A computed antibody Fv design run against a Mesorhizobium Nudix hydrolase domain-containing protein

Target, the Mesorhizobium Nudix hydrolase domain-containing protein: MLEAALVTDRSPSETLTHAGGVVYRSRDGSVEFLLVTARRQPGEWVLPKGHIEEGEQPDQAAVREVEEEAGVRTRVVRPLGDLELVVYGQPQRIAFFLMLAAGDGEDREGRRFGWFGLEEALSRITFAESRELIARAAGLLEKAR

Starting Fv, heavy chain (HC) and light chain (LC), each numbered sequentially: VH: QVQLVQSGAEVKKPGESVKVSCKASGYTFNYHALHWVRQAPGQGLEWMGWIIPAVGLTQYNEKFKGRVTITADKSTSTAYMELSSLRSEDTAVYYCARLNNNYGYWGQGTTVTVSS VL: DIQMTQSPSSLSASVGDRVTITCKASQNINERLAWYQQKPGKAPKLLISSASKLQSGVPSRFSGSGSGTDFTLTISSLQPEDFATYFCQQDRTPPFTFGQGTKVEIK

Predicted structure:
């Protein structure tokens, strides 16, 4: 399935710098998504992500970052796609994964977290690119049922 | 390839309503925001609102909230923008668009002329 | 609402000139700023996102810079196909407002 026009610039010379996830859980027959507040902008809700460390694969980094930021153990279900952002003047190329949660989480690193149903997650998430990743994740989860 | 194909030009009188369609292809319609933007003759672009079709979630520019309704039909991959209580100031080209920070795909535009 | 103010509203320039267009946001938008080119009768075309990220297929004579509230689009050597209207847009906070536009005219 062609990801329609969501062509992140995939220059072969560009290296992934960050990894993160759309983390979900099932609760009372519906799906909820994990959001965290931005470190420097606590009114902003974002997907958990962070820097890929030396020797680390992107999926390993996503699992580690979610646990560090929200205290949630996860497993990667599949890739969702890459984003390229400029953050404080620095380019970030970020691999995102669909991730299944094994726990409820806890506040970490001075950040709050929350579990939100699809509509509320889409409403709360600050950036359009992250909103589209949540929507894609929801579509994949719906088809898998 | 992404395509957004809009309905044809319309001529309306003040007080009427117009409903513009936008048929999407080349991507998964249900789970991506589709925006509506208008441009009056010789003027800049004005964001009207967006919809995520899977859940019917909308957000409107408050300027239009009482007059604009954005809907989607998932079975036909078609979004609609309805603007009511038309005035001459609503004469514009109306675009549907997929907008994000990495690309932009626009429909061809629909000219709506409001004249007495 | 975040207001986006472009400067100048129009300019006249010759092929080969360096052209600079500015965009000012009424509040901090970090790098959440896009530049569009629009030719008469056509839909806008995205040139630059995230203030400085050049889109695929856009000539390298286009560049963007800025962060926070002050942003600049530069065309290093104007070409005949660059005569158009240019818009900035912020995508940080709805409504996703556009600048009023800058028309770049020949001479």
């Amino acid at each position: 399935m062609l990801e329609a026009a969501l062509v992140t610039d995939r220059s072969p010379s560009e290296t992934l710098t960050h990894a993160g996830g759309v983390v979900y859980r099932s609760r009372d027959g519906s799906v909820e998504f994990l959001l965290v507040t931005a470190r420097r902008q606590p009114g902003e809700w974002v997907l958990p992500k962070g820097h890929i460390e030396e020797g680390e694969q992107p999926d390993q980094a996503a699992v580690r970052e979610v646990e560090e930021e929200a205290g949630v153990r996860t497993r990667v279900v599949r890739p969702l796609g890459d984003l390229e952002l400029v953050v404080y003047g620095q380019p970030q190329r970020i691999a995102f994964f669909l991730m299944l949660a094994a726990g409820d989480g806890e506040d970490r690193e001075g950040r709050r977290f929350g579990w939100f149903g699809l509509e509320e997650a889409l409403s709360r998430i600050t950036f359009a690119e992250s909103r589209e990743l949540i929507a894609r994740a929801a579509g994949l989860l719906e088809k898998a049922r | 390839q992404v395509q957004l194909v809009q309905s044809g030009a319309e001529v309306k009188k003040p007080g009427e309503s117009v409903k513009v369609s936008c048929k999407a292809s080349g991507y998964t319609f249900n789970y991506h925001a589709l925006h509506w933007v208008r441009q009056a003759p010789g003027q800049g672009l004005e964001w009207m609102g967006w919809i995520i079709p899977a859940v019917g979630l909308t957000q409107y520019n408050e300027k239009f909230k009482g007059r604009v309704t954005i809907t989607a039909d998932k079975s036909t991959s078609t979004a609609y923008m309805e603007l009511s209580s038309l005035r001459s100031e609503d004469t514009a080209v109306y675009y549907c668009a997929r907008l994000n920070n990495n690309y932009g795909y626009w429909g061809q535009g629909t000219t709506v002329t409001v004249s007495s | 609402d975040i207001q986006m103010t472009q400067s100048p509203s129009s300019l006249s320039a010759s092929v080969g000139d360096r052209v600079t267009i500015t965009c000012k946001a009424s509040q901090n938008i970090n790098e959440r700023l896009a530049w569009y080119q629009q030719k008469p009768g056509k839909a806008p075309k995205l040139l630059i996102s995230s203030a400085s990220k050049l889109q695929s297929g856009v000539p390298s004579r286009f560049s963007g810079s800025g962060s926070g509230t002050d942003f600049t689009l530069t065309i290093s050597s104007l070409q005949p196909e660059d005569f158009a209207t240019y818009f900035c847009q912020q995508d940080r906070t709805p409504p996703f407002t556009f600048g009023q536009g800058t028309k770049v005219e020949i001479k």

All structures and binding outcomes here were predicted from modelled interfaces, not measured.

Trial 1. LC p.Lys53His replaced a CDR-L2 lysine that lay against target Glu84 and formed a salt bridge with it. The variant was predicted to bind about as well as the starting design, which remained the running best. Histidine only grazed target Glu84 and Val86, and HC Asn100 and Asn101 lost contacts with target Glu129. The salt bridge therefore seemed dispensable.

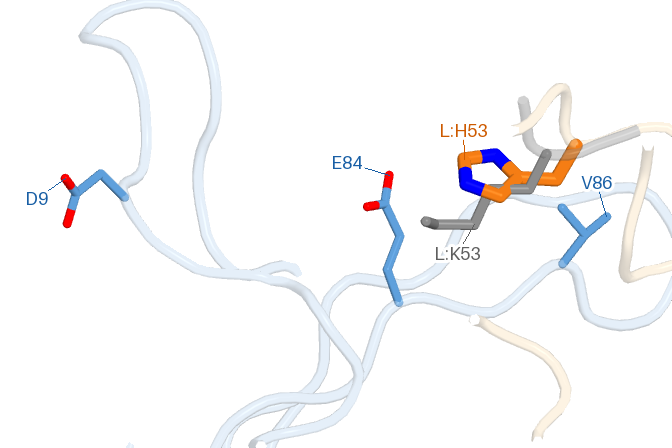
LC p.Lys53His near target Asp9, Glu84 and Val86, with the old side chain gray, the new one orange and target residues blue. Here and below, any dashes link polar atoms that lie close in one sampled model; only those that persist from model to model count as bonds in the text.

Trial 2. LC p.Arg32Ile replaced a CDR-L1 arginine that rested on target Phe127 and made a salt bridge to Glu129. Edited this way, the binder was expected to bind far less strongly. No reliable bound arrangement emerged. Isoleucine is short, branched and uncharged, so it probably could not reproduce arginine's reach or pair with the carboxylate.

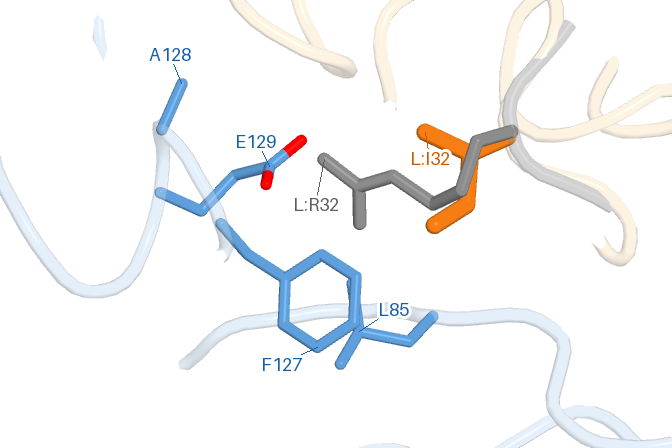
LC p.Arg32Ile, laid onto the earlier pose, with target Leu85, Phe127, Ala128 and Glu129.

Trial 3. LC p.Asp91Arg reversed the charge of a CDR-L3 aspartate lying near the similarly charged target Glu129. Modelled with the target, the variant was seemingly a far weaker binder. It had no dependable pose to inspect. Although the reversal might have relieved repulsion, a bulky cation may have crowded the site or repelled LC Arg32.

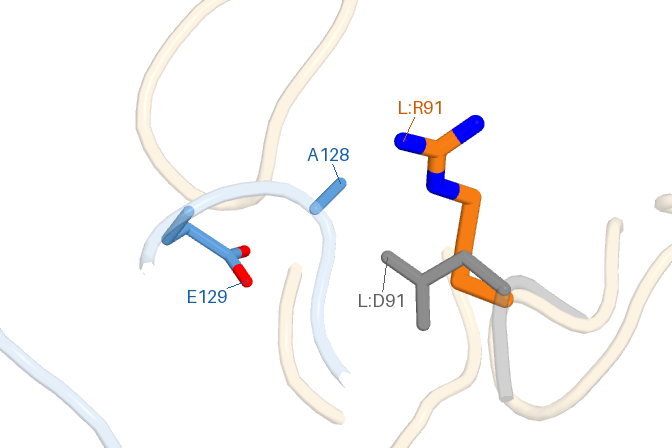
LC p.Asp91Arg, laid onto the earlier pose, with target Ala128 and Glu129.

Trial 4. HC p.Ala54Leu enlarged a CDR-H2 residue that had no consistent contact with the target. Predicted association was favored over the running best, and the replacement was kept. Leucine reached target Ala135, whose small side chain leaves helix surface open to a nonpolar partner. That packing apparently outweighed the loss of contacts from HC Asn100 and Asn101 to target Glu129, and from HC Tyr103 to target Leu6.

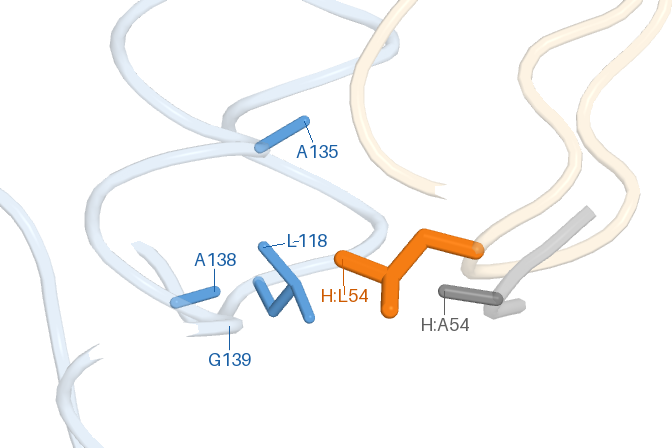
HC p.Ala54Leu with target Leu118, Ala135, Ala138 and Gly139.

Trial 5. HC p.Leu57Asn replaced a CDR-H2 leucine that sat against the helical target residues Leu122 and Ser123. Once it was introduced, the modelled interaction weakened. Asparagine merely brushed both residues. It is close to leucine in size, but its polar amide was probably a poor cover for the hydrophobic target Leu122.

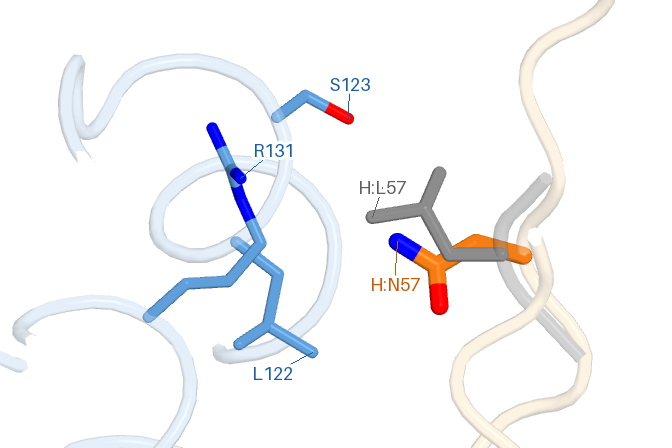
HC p.Leu57Asn with target Leu122, Ser123 and Arg131.

Trial 6. HC p.Leu99Lys put a positive charge on a CDR-H3 residue that only skimmed target Glu132. The variant was predicted to bind worse than the running best. Lysine stayed just as marginal and formed no salt bridge, while LC Glu31 lost its packing against target Val86. An unpaired charge may have been costly here, though the contacts gave no firm explanation.

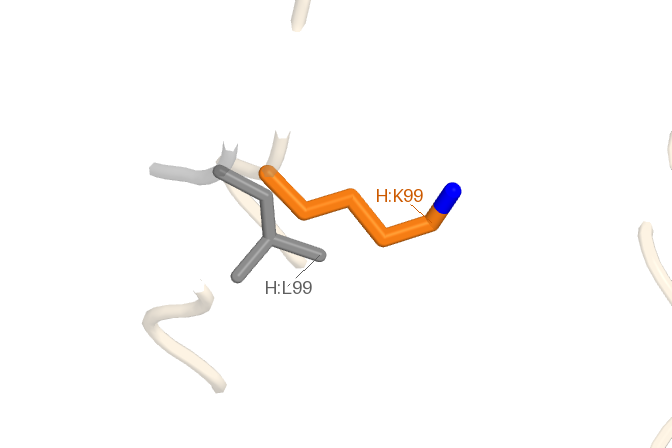
HC p.Leu99Lys, with no target residue close enough to be drawn.

Trial 7. LC p.Glu31Leu + p.Arg32Val changed neighbouring CDR-L1 residues. LC Glu31 had lain along target Val86, Val87 and Tyr88 and hydrogen-bonded to the backbone of Tyr88 and Gly89, while LC Arg32 had engaged target Phe127 and Glu129. With both replacements, the binder was expected to bind far less strongly. The pose shifted: the leucine lay on target Glu84, Leu85 and Val86, the valine hardly reached Leu85 and Glu129, and LC Asn30 gained contacts along that strand. HC Leu54, Val55 and Tyr103 lost contacts with target Ala135, Leu122 and Glu132, respectively. The polar interactions had probably held the Fv in register, but the two replacements' effects could not be separated.

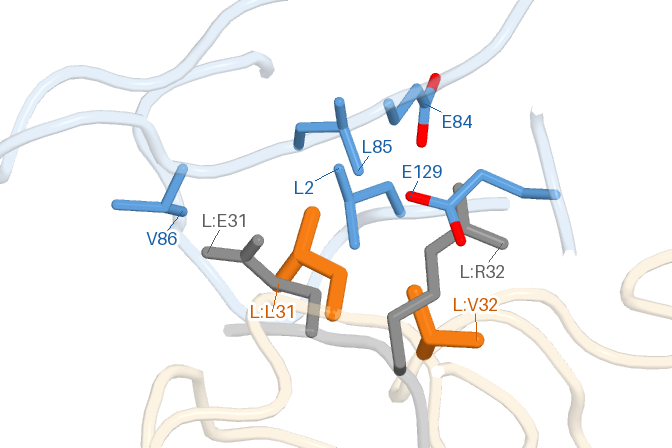
LC p.Glu31Leu + p.Arg32Val, with the old binder laid onto the new pose, near target Glu84, Leu85, Val86 and Glu129.

Trial 8. LC p.Arg32Asn placed a small amide where arginine had spanned target Phe127 and Glu129. In the model, this variant appeared to be a far weaker binder. It settled into no trustworthy pose. Polar asparagine thus fared like nonpolar isoleucine, suggesting that the position needed length, positive charge or both.

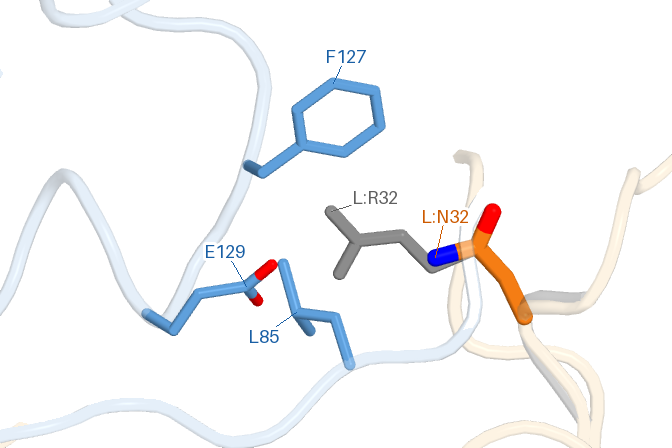
LC p.Arg32Asn, laid onto the earlier pose, with target Leu85, Phe127 and Glu129.

Trial 9. HC p.Trp50Glu replaced a CDR-H2 tryptophan that packed against the helical target residue Arg131. Computed association was strongly disfavored relative to the running best. This was despite a new salt bridge from the glutamate to Arg131 and restored contacts between HC Asn101 and target Glu129. The broad indole ring, which suits arginine's flat cationic group and may also support neighbouring binder loops, was probably worth more than the ion pair.

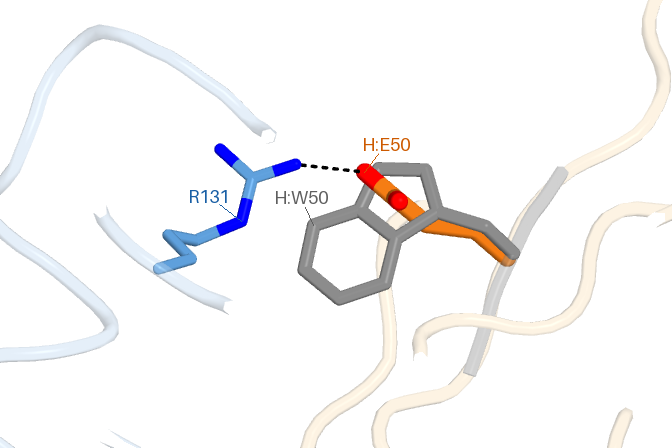
HC p.Trp50Glu with target Arg131.

Trial 10. HC p.Ile52Leu moved the branch point of a CDR-H2 side chain that touched target Arg131. With it in place, the predicted interaction strengthened, and the variant became the running best. Leucine kept the Arg131 contact and also reached target Leu122. Since the two isomers are similarly hydrophobic, the gain likely came from shape, with branching farther from the backbone fitting better between these helical residues.

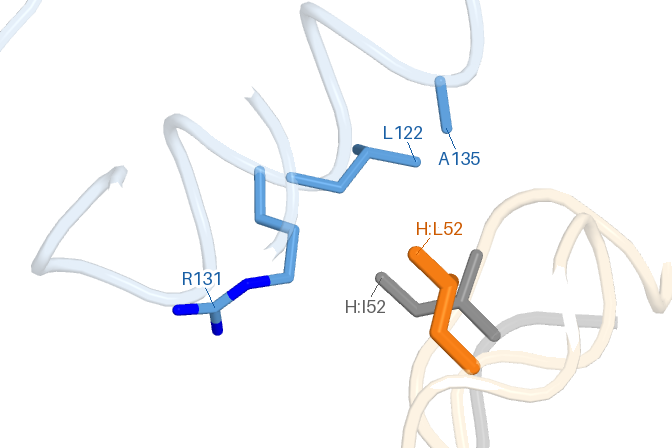
HC p.Ile52Leu with target Leu122, Arg131 and Ala135.

Trial 11. LC p.Glu31Asn replaced the glutamate that lay against target Val87 and Tyr88 and hydrogen-bonded to the backbone of Tyr88 and Gly89. The variant was predicted to bind much worse. Asparagine touched only target Val86, and the hydrogen bonds were gone. A shorter, neutral side chain probably could not match the carboxylate's hold on the loop's backbone NH groups.

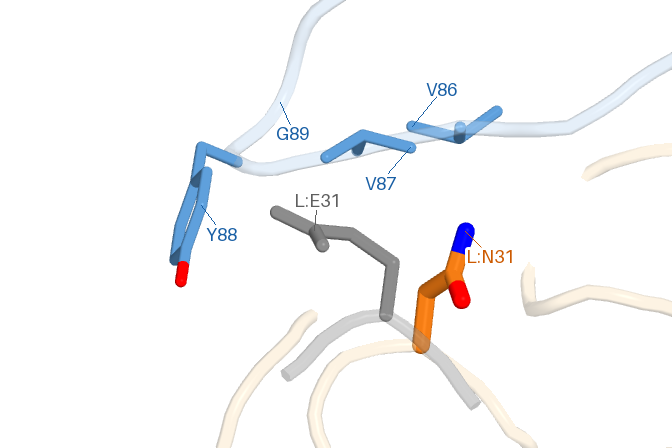
LC p.Glu31Asn with target Val86, Val87, Tyr88 and Gly89.

Trial 12. LC p.Ser56Arg lengthened a CDR-L2 residue that had no stable contact with the target. So edited, the binder was expected to bind about as strongly, and the running best was unchanged. Arginine found no lasting partner either, even with target Asp9 in the vicinity. It probably remained in solvent, where its charge mattered little.

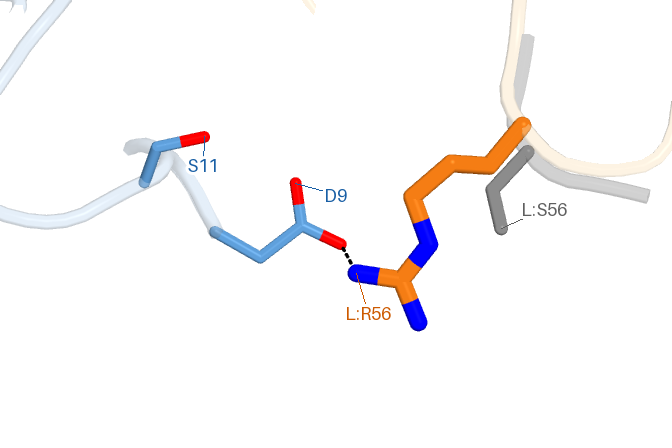
LC p.Ser56Arg with target Asp9 and Ser11.

Trial 13. HC p.Tyr31Trp + LC p.Arg32Gly altered both chains. The CDR-H1 tyrosine had covered target Ala135, Arg136 and Gly139 on a helix, and the arginine had engaged target Phe127 and Glu129. The modelled variant was seemingly a far weaker binder. No convincing complex was obtained. Given the earlier replacements of LC Arg32, losing that side chain could have sufficed, so the tryptophan's own effect remained unknown.

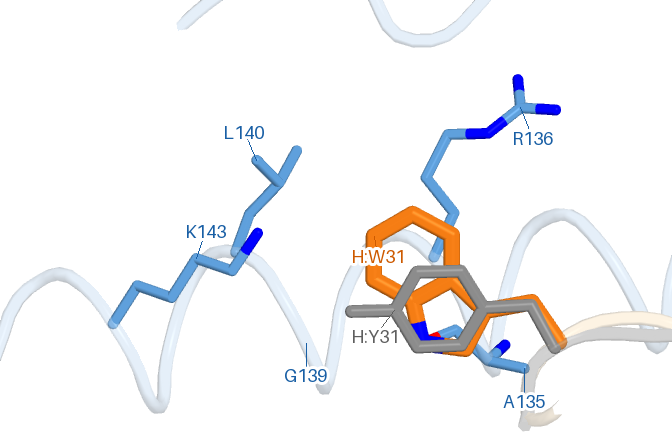
HC p.Tyr31Trp, laid onto the earlier pose, with target Ala135, Arg136, Gly139, Leu140 and Lys143.

Trial 14. HC p.Val55Trp enlarged a CDR-H2 valine that nestled against target Leu118, Glu119 and Leu122. Predicted association fell far below that of the running best. The variant could not be placed on the target with any certainty. Valine already met the helix closely, so the much larger ring probably had no room.

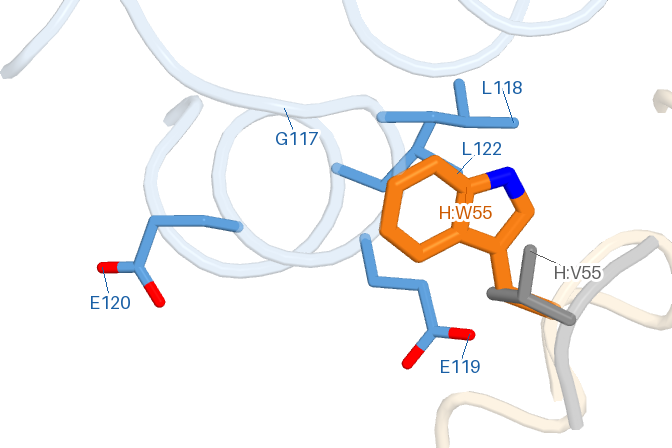
HC p.Val55Trp, laid onto the earlier pose, with target Leu118, Glu119 and Leu122.

Trial 15. HC p.Leu54His replaced the leucine that had rested on target Ala135 since trial 4. Once it was introduced, the computed interaction weakened sharply. Histidine gave up that packing and hydrogen-bonded to target Glu142. HC Ala33 gained a backbone hydrogen bond to target Glu132, but HC Leu57 lost touch with target Ser123. With leucine ahead of both alanine and histidine, the position seemed to reward nonpolar packing over an added hydrogen bond.

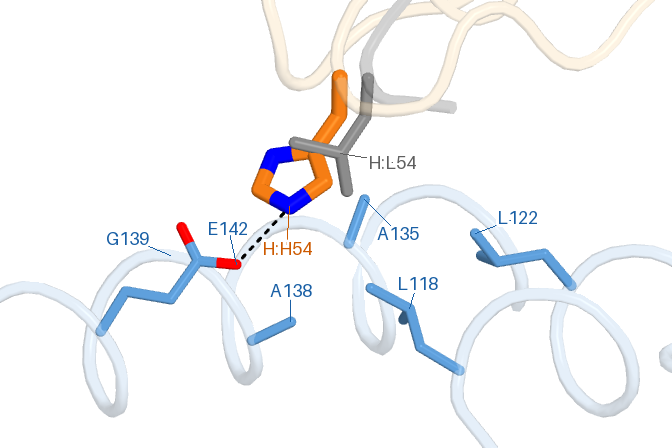
HC p.Leu54His with target Leu118, Leu122, Ala135 and Glu142.

Trial 16. HC p.Ala33Glu + p.Leu34Ile changed adjacent CDR-H1 residues. The alanine had scarcely reached target Glu132, and the leucine had no regular target contact. The variant was predicted to bind better, and both replacements were carried forward. Glutamate packed against target Ala128, formed a salt bridge with Arg131 and made a backbone hydrogen bond to Glu132, while isoleucine stayed out of contact. HC Leu52 also reached target Ala135, although HC Asn100 and Tyr103 lost their hydrogen bonds to target Glu132. Unlike in trial 9, Arg131 gained an acidic partner with HC Trp50 still present. That plausibly helped, but neither replacement was tested alone.

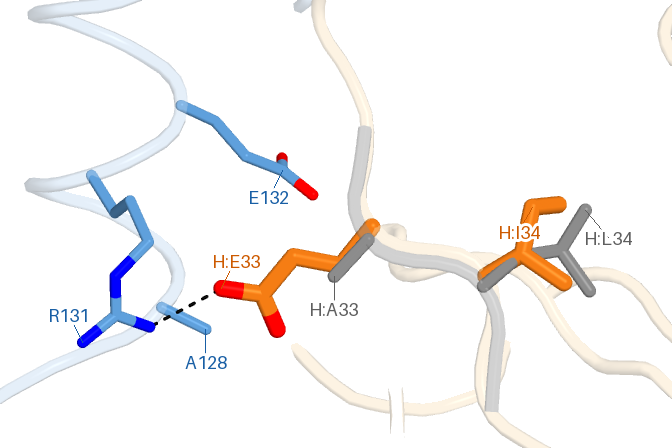
HC p.Ala33Glu + p.Leu34Ile with target Ala128, Arg131 and Glu132.

Trial 17. LC p.Arg32Lys exchanged one cation for another at the position contacting target Phe127 and Glu129. Edited this way, the binder was expected to bind less strongly. Lysine still rested on Phe127 but lost the salt bridge. The setback was milder than with the uncharged replacements, suggesting that a long cation did part of the job, while arginine's forked guanidinium group was better placed to reach Glu129.

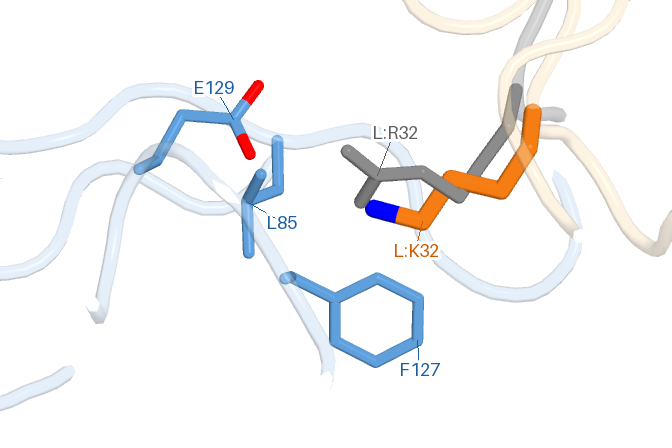
LC p.Arg32Lys with target Leu85, Phe127 and Glu129.

The overall best design came from trial 16 and carried HC p.Ala33Glu + p.Leu34Ile + p.Ile52Leu + p.Ala54Leu, with the LC unchanged. It was predicted to bind far better than the starting design, through a confidently modelled interface.

Final sequence: VH: QVQLVQSGAEVKKPGESVKVSCKASGYTFNYHEIHWVRQAPGQGLEWMGWILPLVGLTQYNEKFKGRVTITADKSTSTAYMELSSLRSEDTAVYYCARLNNNYGYWGQGTTVTVSS VL: DIQMTQSPSSLSASVGDRVTITCKASQNINERLAWYQQKPGKAPKLLISSASKLQSGVPSRFSGSGSGTDFTLTISSLQPEDFATYFCQQDRTPPFTFGQGTKVEIK

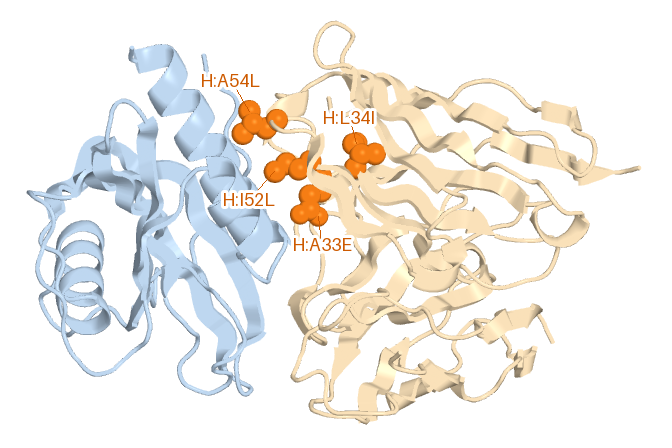
The whole final complex, with the target pale blue, the binder pale orange and side chains that differ from the start as orange spheres.

On the LC, the predictions favored precise polar anchors: arginine at 32 for target Phe127 and Glu129, and glutamate at 31 for the backbone of target Tyr88 and Gly89. They also favored aspartate over arginine at LC 91, whereas LC 53 and 56 tolerated the replacements tried.

On the HC, they favored well-fitted nonpolar side chains over the helical surface around target Leu118, Leu122 and Ala135: leucine at 52, 54 and 57, and compact valine at 55. Target Arg131 was best served by HC Trp50 together with HC Glu33, the latter tested only alongside Ile34. HC Tyr31 covered target Ala135, Arg136 and Gly139, though its importance was never isolated.

The predictions argued against shortening or neutralizing the LC anchors, putting a large ring at HC 55 or lysine at HC 99, and trading established packing at HC 50, 54 or 57 for polar groups, even ones that formed a new hydrogen bond or salt bridge.